The target was a bacterial antitoxin of the HicB family, part of a toxin-antitoxin system. The site lay mostly along one helix, which offered acidic, aromatic and aliphatic side chains, and extended onto a neighbouring loop and strand. The binder was a nanobody. All structures and effects on binding described here were computed, and none was measured.

Target sequence: MKNSIDKYTYRIEWSEDDQCHVARCLEFPSLAAHGDTIEEALREIEYVVAESVKWMQEEGEAAPEPLGLKKFKGHLTLRIPPEKHRDLAIRCAEEGISLNRFILSRLAT

Starting nanobody: QLQLVESGGGLVQAGGSMRLSCAASRNISSNLVGWHRQAPGKQRELVAKILQDMTSEADSVKGRFTISRDNTKNTVYLQMNSLKVEDTAVYYCAADSGSDDATYWGQGTQVTVSS

Computed backbone of the complex, before any changes:
Amino acid sequence: MKNSIDKYTYRIEWSEDDQCHVARCLEFPSLAAHGDTIEEALREIEYVVAESVKWMQEEGEAAPEPLGLKKFKGHLTLRIPPEKHRDLAIRCAEEGISLNRFILSRLAT
Amino acid sequence: QLQLVESGGGLVQAGGSMRLSCAASRNISSNLVGWHRQAPGKQRELVAKILQDMTSEADSVKGRFTISRDNTKNTVYLQMNSLKVEDTAVYYCAADSGSDDATYWGQGTQVTVSS
């Protein structure tokens, strides 16, 4: 397709319930497509995304920015129950590390 | 192979309502599906279209017609309200598939709006 749809993030998974491959685009979470092969599922989700972008353009709406092109600064804010905040602070003190470093050590790579 | 069958047409008085159904032989949630109509002596025209959760209705029917679907029944609907005599036409369901570049058409259902 002619727009930035090639830069969107696609995920294709086998669905045992549907006995087919199901494709999704992360930037368009409500959209889905399927195919008997991985290649077919990819073509179908690209078609659906391309038509959706076209419709958004026709209505004067901006398409989502591709996640892969977004600039992230590595800053986020979490809201957690005060009790859990205290528990994390105690555990970090016991291990001798910062809260940020503790959380980083628990994130998948 | 995709087959489409329209139903729900008939005779209705102006100001009335009617719902057309387009039943598909397989899942069409990833297809661009449209309702078209052809009045006597006129060209076939797109009335409404749907792709997943996105819908669009032609200006001539906007506010009166609503396209929708039920994926559990492989069916797309056209709800027609506030019908006018000029809505009289044969209504056709059409579906595209991006992967095979084909357009599949139903046989049509007649809608006649009398004053």

In the starting model, the binder's CDR2 loop made most of the contacts. Its Lys49, Leu51 and Met54 gathered around target Trp55, while its Gln52 reached the target's loop. In CDR1, Ser30 lay against target Ala33, and in CDR3, Ser99 hydrogen-bonded to target Glu44. Each mutant was made from the best design so far, called the incumbent, and compared with it. All substituted positions belong to the binder.

## Mutant 1: positions 51 and 98

The first mutant had asparagine in place of Leu51 and alanine in place of Gly98. The leucine had rested against target Val48, Glu51 and Trp55, while the glycine only grazed target Glu44 and Tyr47.

Computed binding went down, and the nanobody could not be placed reliably. A polar amide probably suited the leucine's largely nonpolar surroundings poorly, although the alanine may have contributed.

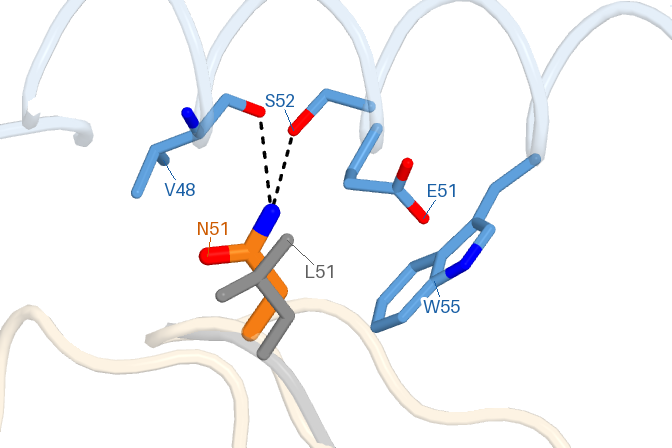
Asparagine in place of Leu51 near target Val48, Glu51 and Trp55, with the old side chain gray, the new one orange and target residues blue. The close-ups each come from a single predicted structure, whose polar contacts are dashed; the discussion ignores those that don't recur across predictions.

## Mutant 2: position 54

Phenylalanine was put in place of Met54, which had lain against target Ser52 and Trp55.

Computed binding held steady, and the incumbent stayed. The ring kept both contacts and reached target Met56, while binder Ser97 and Ser99 added contacts with target Glu44. Methionine apparently covered this patch adequately already.

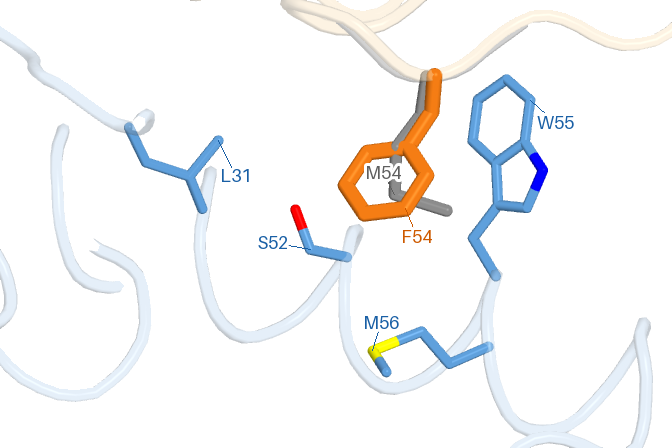
Phenylalanine in place of Met54, with target Leu31, Ser52, Trp55 and Met56.

## Mutant 3: positions 53 and 54

Here phenylalanine stood in place of both Asp53, which had brushed target Ser30, and Met54, the neighbour of target Ser52 and Trp55.

The modelled interface was about as good as before, and neither substitution was kept. Phe53 settled against target Ser30, and Phe54 again added target Met56. A small polar serine probably offered an aromatic ring little to bury.

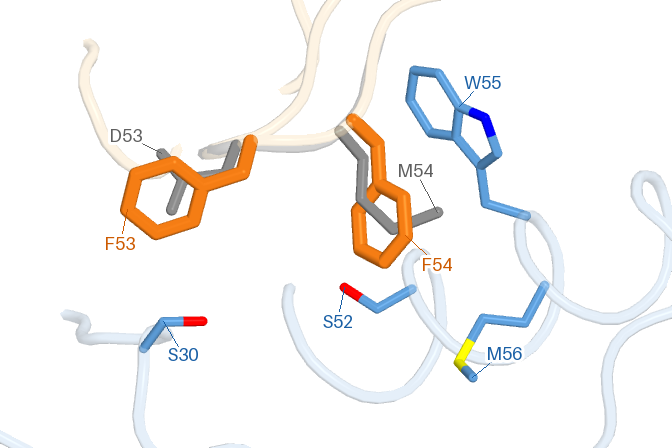
Phenylalanines in place of Asp53 and Met54, with target Ser30, Ser52, Trp55 and Met56.

## Mutant 4: position 52

Methionine was tried in place of Gln52, which had touched target Leu31 and Val48 and hydrogen-bonded to the backbone of target Ala32.

Computed binding was essentially unchanged, so glutamine remained. Methionine lay against all three target residues without the hydrogen bond, suggesting that nonpolar contact could make up for it.

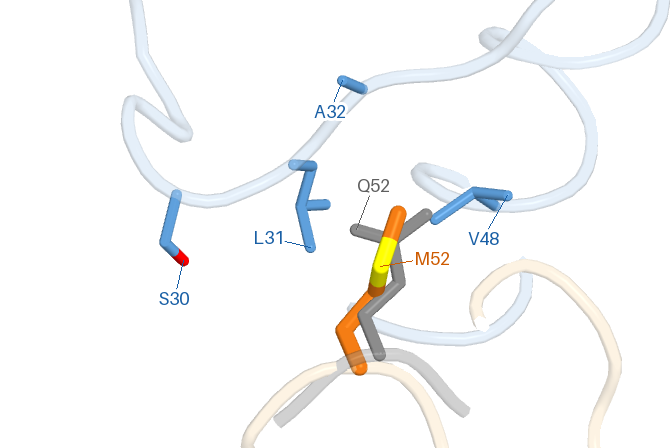
Methionine in place of Gln52, with target Leu31, Ala32 and Val48.

## Mutant 5: positions 32 and 49

This mutant combined methionine in place of Leu32 with proline in place of Lys49. The leucine had lightly touched target Tyr47, Glu51 and Trp55, and the lysine had leaned on that tryptophan.

The modelled interface deteriorated, leaving no dependable binding geometry. Proline restricts the backbone and lacks an amide hydrogen, so it may have distorted the start of CDR2, but its effect was not separated from that of methionine.

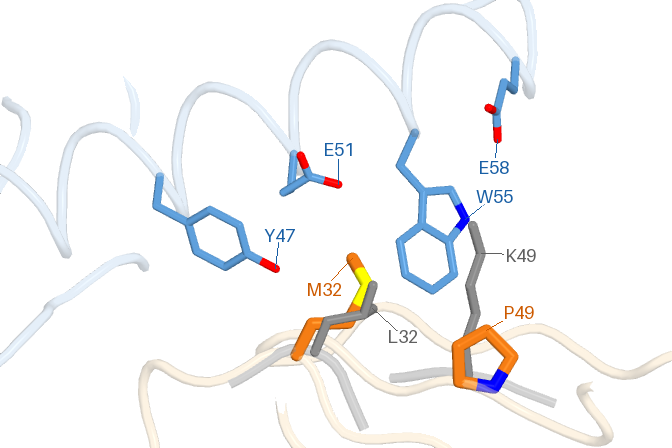
Methionine in place of Leu32 and proline in place of Lys49, with target Tyr47, Glu51, Trp55 and Glu58.

## Mutant 6: positions 27 and 97

Leucine went in place of Asn27 and lysine in place of Ser97. The original residues had made only glancing contact with target His34 and Glu44, respectively.

Computed binding stayed level, and the pair was set aside. Leu27 packed against target His34, and Lys97 formed salt bridges with target Glu40 and Glu44. Other gains included a salt bridge from binder Arg26 to target Asp36. Surface charge pairs often barely repay the cost of displacing water, which may explain the absence of a benefit.

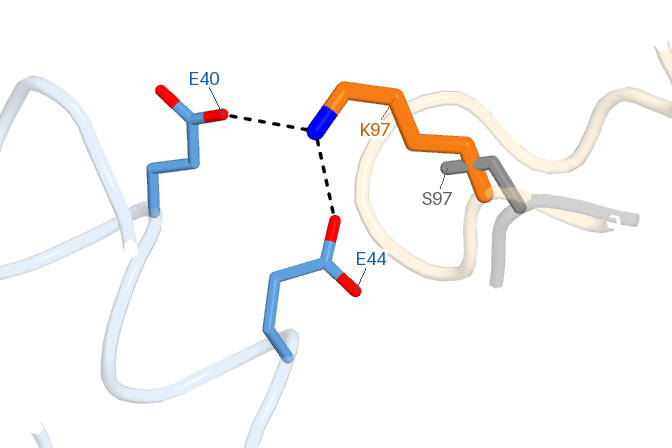
Lysine in place of Ser97, with target Glu40 and Glu44.

## Mutant 7: position 51

The sole substitution was tryptophan in place of Leu51, amid target Val48, Glu51 and Trp55.

Computed binding went down, and no trustworthy complex emerged. Tryptophan is also hydrophobic, but its broad, rigid rings probably could not fit the space that leucine had occupied.

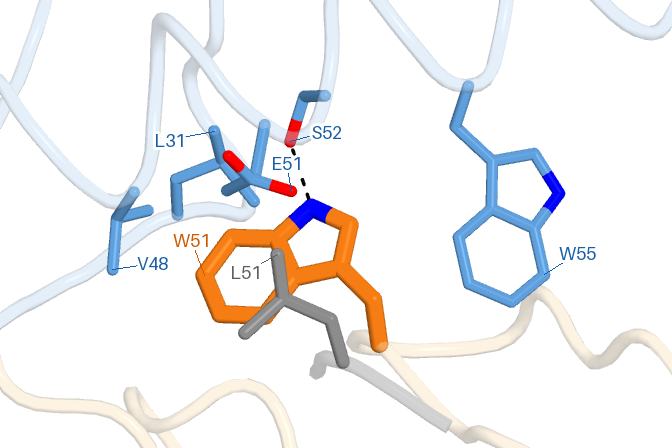
Tryptophan in place of Leu51, with target Leu31, Val48, Glu51 and Trp55.

## Mutant 8: positions 30 and 51

Threonine in place of Ser30 accompanied valine in place of Leu51. The serine had contacted target Ala33, and the leucine target Val48, Glu51 and Trp55.

The modelled interface deteriorated, and the nanobody's position became uncertain. Valine is shorter than leucine and branches nearer the backbone, so it may have fallen short of the helix. A cost from threonine could not be excluded.

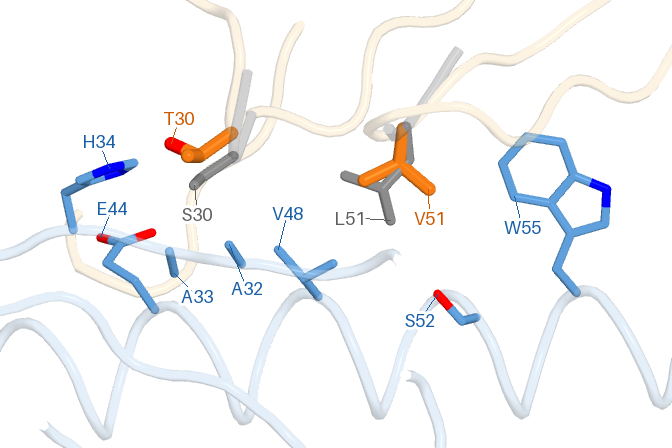
Threonine in place of Ser30 and valine in place of Leu51, with target Ala33, Glu44, Val48 and Trp55.

## Mutant 9: position 99

Glycine was placed at the position of Ser99, which had hydrogen-bonded to target Glu44 through both side chain and backbone.

There was no appreciable change in computed binding, and serine was retained. The backbone bond survived, which suggested that the hydroxyl had contributed little.

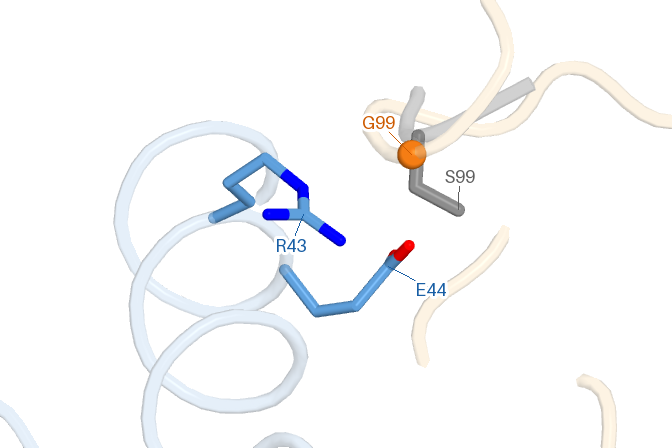
Glycine in place of Ser99, with target Arg43 and Glu44.

## Mutant 10: positions 51 and 97

This mutant carried glycine in place of Leu51 and aspartate in place of Ser97. The leucine had met target Val48, Glu51 and Trp55, while the serine just reached target Glu44.

Computed binding went down, with no reliable arrangement of the two proteins. Removing the leucine side chain could have left a cavity, and aspartate could have been repelled by the nearby glutamate.

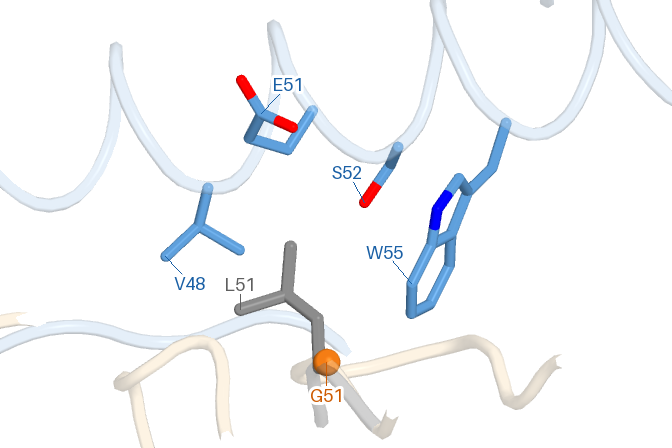
Glycine in place of Leu51, overlaid on the incumbent's pose, with target Val48, Glu51 and Trp55.

## Mutant 11: position 49

Tryptophan was introduced in place of Lys49, whose side chain had rested on target Trp55.

The modelled interface deteriorated, and the complex was too uncertain to show new contacts. Lysine can lay its slender chain and positive charge against an aromatic ring, an arrangement that a bulky, neutral side chain perhaps could not reproduce.

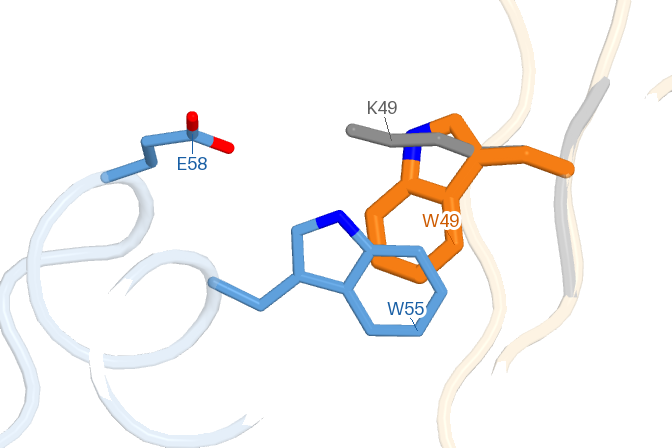
Tryptophan in place of Lys49, overlaid on the incumbent's pose, with target Trp55 and Glu58.

## Mutant 12: positions 53 and 99

Phenylalanine in place of Asp53 was paired with tyrosine in place of Ser99. The aspartate had skimmed target Ser30, and the serine had hydrogen-bonded to target Glu44.

Computed binding remained much the same, as did the choice of incumbent. Phe53 met target Ser30, while Tyr99 spread over target Glu40, Arg43 and Glu44 and preserved the backbone bond. Position 99 evidently had room for a large side chain.

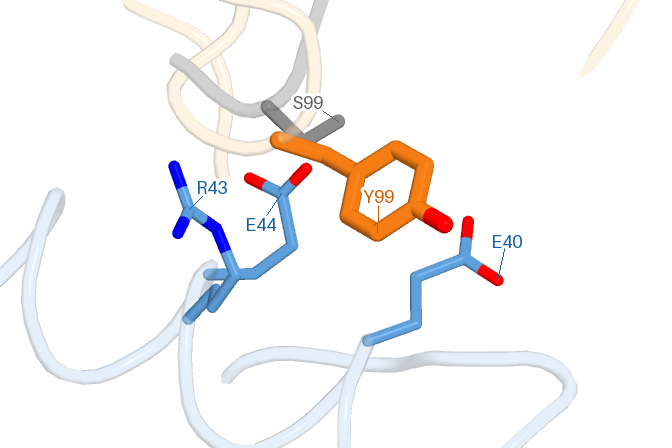
Tyrosine in place of Ser99, with target Glu40, Arg43 and Glu44.

## Mutant 13: position 32

Tryptophan took the place of Leu32, which had sat at the edge of contact with target Tyr47, Glu51 and Trp55.

Computed binding went down, and the model gave no convincing placement. Light contact need not mean spare room, and the larger side chain may have crowded the helix.

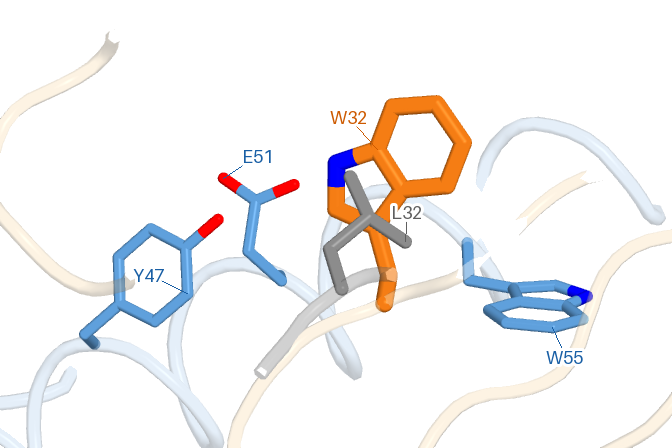
Tryptophan in place of Leu32, with target Tyr47, Glu51 and Trp55.

## Mutant 14: position 51

Phenylalanine was tested in place of Leu51, facing target Val48, Glu51 and Trp55.

The modelled interface deteriorated, and no well-defined complex was found. Polar, smaller and aromatic replacements had now all fared poorly, pointing to a need for leucine's size and shape, although only the aromatic ones had been tested alone.

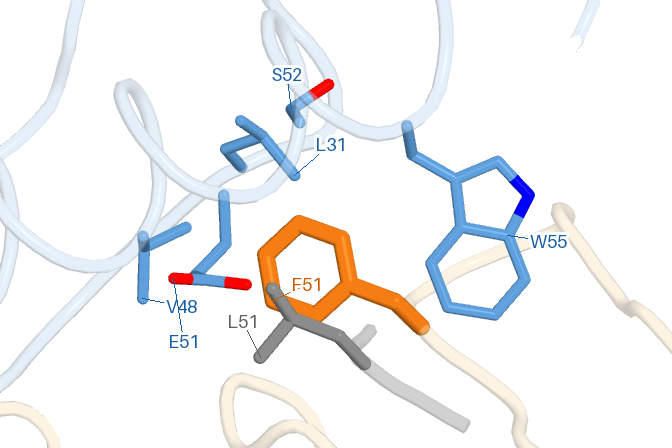
Phenylalanine in place of Leu51, with target Leu31, Val48, Glu51 and Trp55.

## Mutant 15: positions 49 and 55

The substitutions were aspartate in place of Lys49 and phenylalanine in place of Thr55. Both original residues had touched target Trp55, the threonine only faintly.

Computed binding went down, and the binder's orientation was left in doubt. Aspartate lacks lysine's reach and would bring a negative charge near target Glu58. That was a plausible cause, but so was the added bulk of phenylalanine.

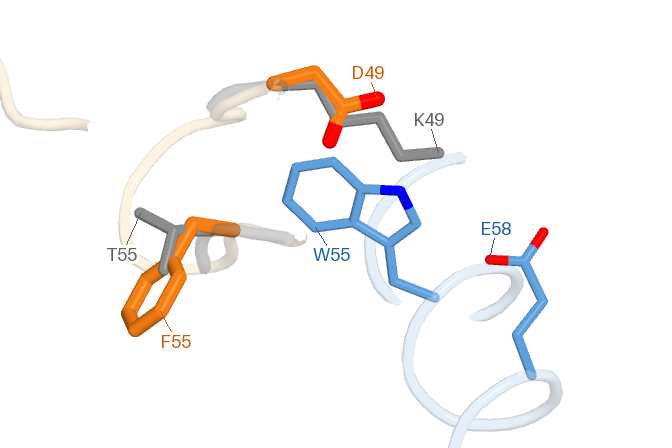
Aspartate in place of Lys49 and phenylalanine in place of Thr55, overlaid on the incumbent's pose, with target Trp55 and Glu58.

## Mutant 16: positions 96 and 99

CDR3 received serine in place of Asp96 and leucine in place of Ser99. The aspartate had grazed target Tyr47, and the old serine had hydrogen-bonded to target Glu44.

The modelled interface improved, and this mutant became the incumbent. Ser96 hydrogen-bonded to target Tyr47, against which binder Leu32 now packed. Leu99 lay along target Glu40 and Glu44, and binder Gly98 took over the backbone bond to the latter.

Removing a negative charge near an acidic helix may have helped, as may covering the nonpolar stems of the glutamates with leucine. Neither substitution was tested alone, so the gain belonged to the pair.

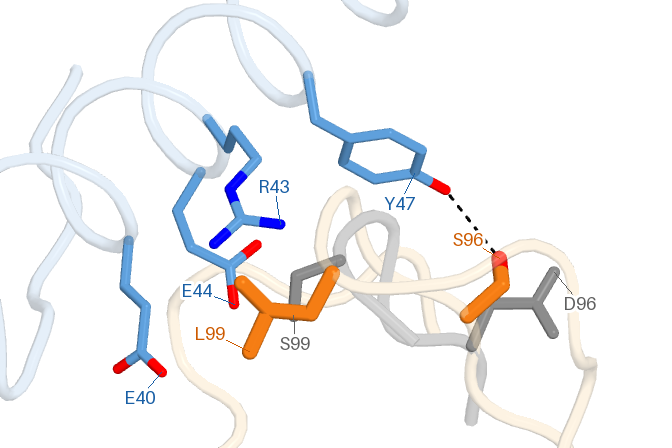
Serine in place of Asp96 and leucine in place of Ser99, with target Glu40, Arg43, Glu44 and Tyr47.

## Mutant 17: position 56

Glycine was put in place of Ser56, which in the new incumbent rested against target Trp55.

Computed binding went up, and the substitution was carried forward. Glycine scarcely touched the tryptophan, so the contacts did not explain the gain. Its greater backbone freedom may have let CDR2 settle more comfortably.

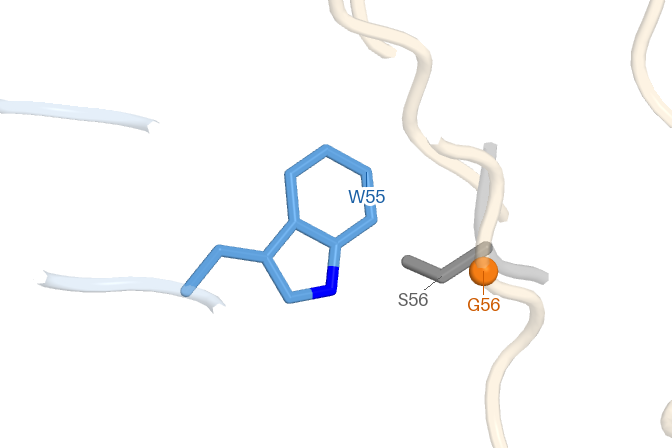
Glycine in place of Ser56, with target Trp55.

## Mutant 18: positions 32 and 52

Tyrosine in place of Leu32 came with valine in place of Gln52. The leucine had contacted target Tyr47, while the glutamine had touched target Leu31 and Val48 and bonded to the backbone of target Ala32.

The modelled interface deteriorated sharply, and the incumbent stood. Both new residues kept the same packing partners, but the hydrogen bond disappeared. Methionine had earlier given up that bond without penalty, so its loss alone seemed an insufficient explanation. Valine may have been too short to compensate, or tyrosine too bulky.

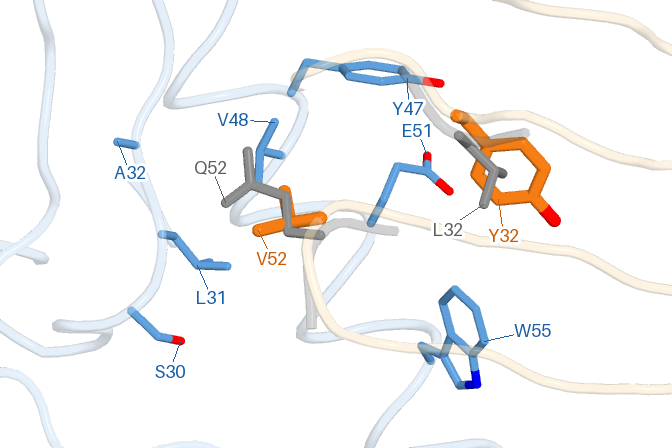
Tyrosine in place of Leu32 and valine in place of Gln52, with target Leu31, Ala32, Tyr47 and Val48.

## Mutant 19: positions 31 and 53

This mutant had serine in place of Asn31 and glycine in place of Asp53. Neither original residue had consistently touched the target in the incumbent.

Computed binding went up, and both substitutions were adopted. The new residues made no lasting contact either. Binder Leu51 even lost its contact with target Val48, and binder Ser96 its side-chain hydrogen bond to target Tyr47. The contacts therefore offered no explanation, though altered loop shape or reduced negative charge might have helped.

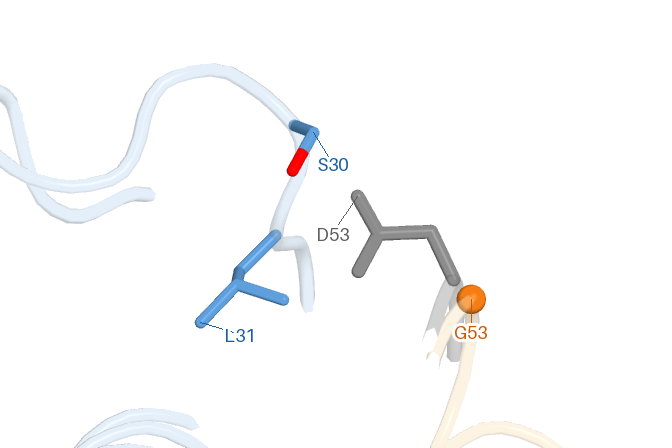
Glycine in place of Asp53, with target Ser30 and Leu31.

## The resulting design

Mutant 19 was the best design overall, with serine at positions 31 and 96, glycine at 53 and 56, and leucine at 99. Its computed binding was far better than that of the starting nanobody, although its interface was predicted with only moderate confidence.

Final nanobody: QLQLVESGGGLVQAGGSMRLSCAASRNISSSLVGWHRQAPGKQRELVAKILQGMTGEADSVKGRFTISRDNTKNTVYLQMNSLKVEDTAVYYCAASSGLDDATYWGQGTQVTVSS

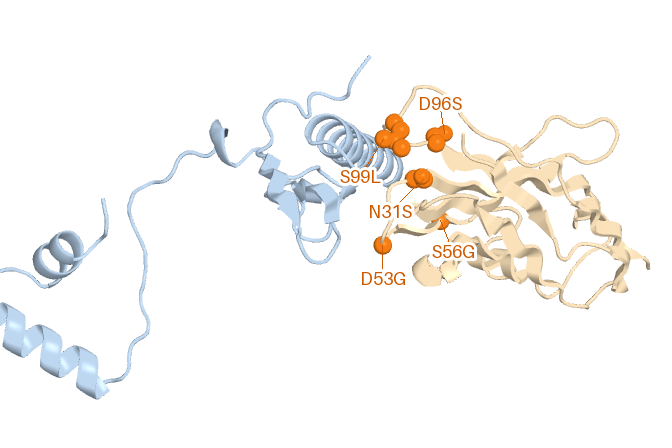
The whole final complex, with the target pale blue, the binder pale orange and the side chains that differ from the start as orange spheres.

The predictions favored a binder whose CDR2 surrounded target Trp55. This meant leucine at position 51, methionine or phenylalanine at 54, and lysine at 49, which in the final model also formed a salt bridge with target Glu58. At binder position 52, a long, flexible glutamine or methionine suited the surface formed by target Leu31, Ala32 and Val48.

Further along the helix, they favored binder Leu32 and Ser96 beside target Tyr47, with the serine finally bonding through its backbone. Binder Leu99 covered target Glu40 and Glu44, and the latter also met binder Ser30 and the backbone of binder Gly98. Small, uncharged residues were preferred at binder positions 31, 53 and 56, and two of the three gains included removal of an aspartate, consistent with the acidic site.

The predictions argued against replacing binder Leu51 or Lys49 and against large aromatic residues at position 32. Extra rings and salt bridges at the margins added contacts without raising computed binding.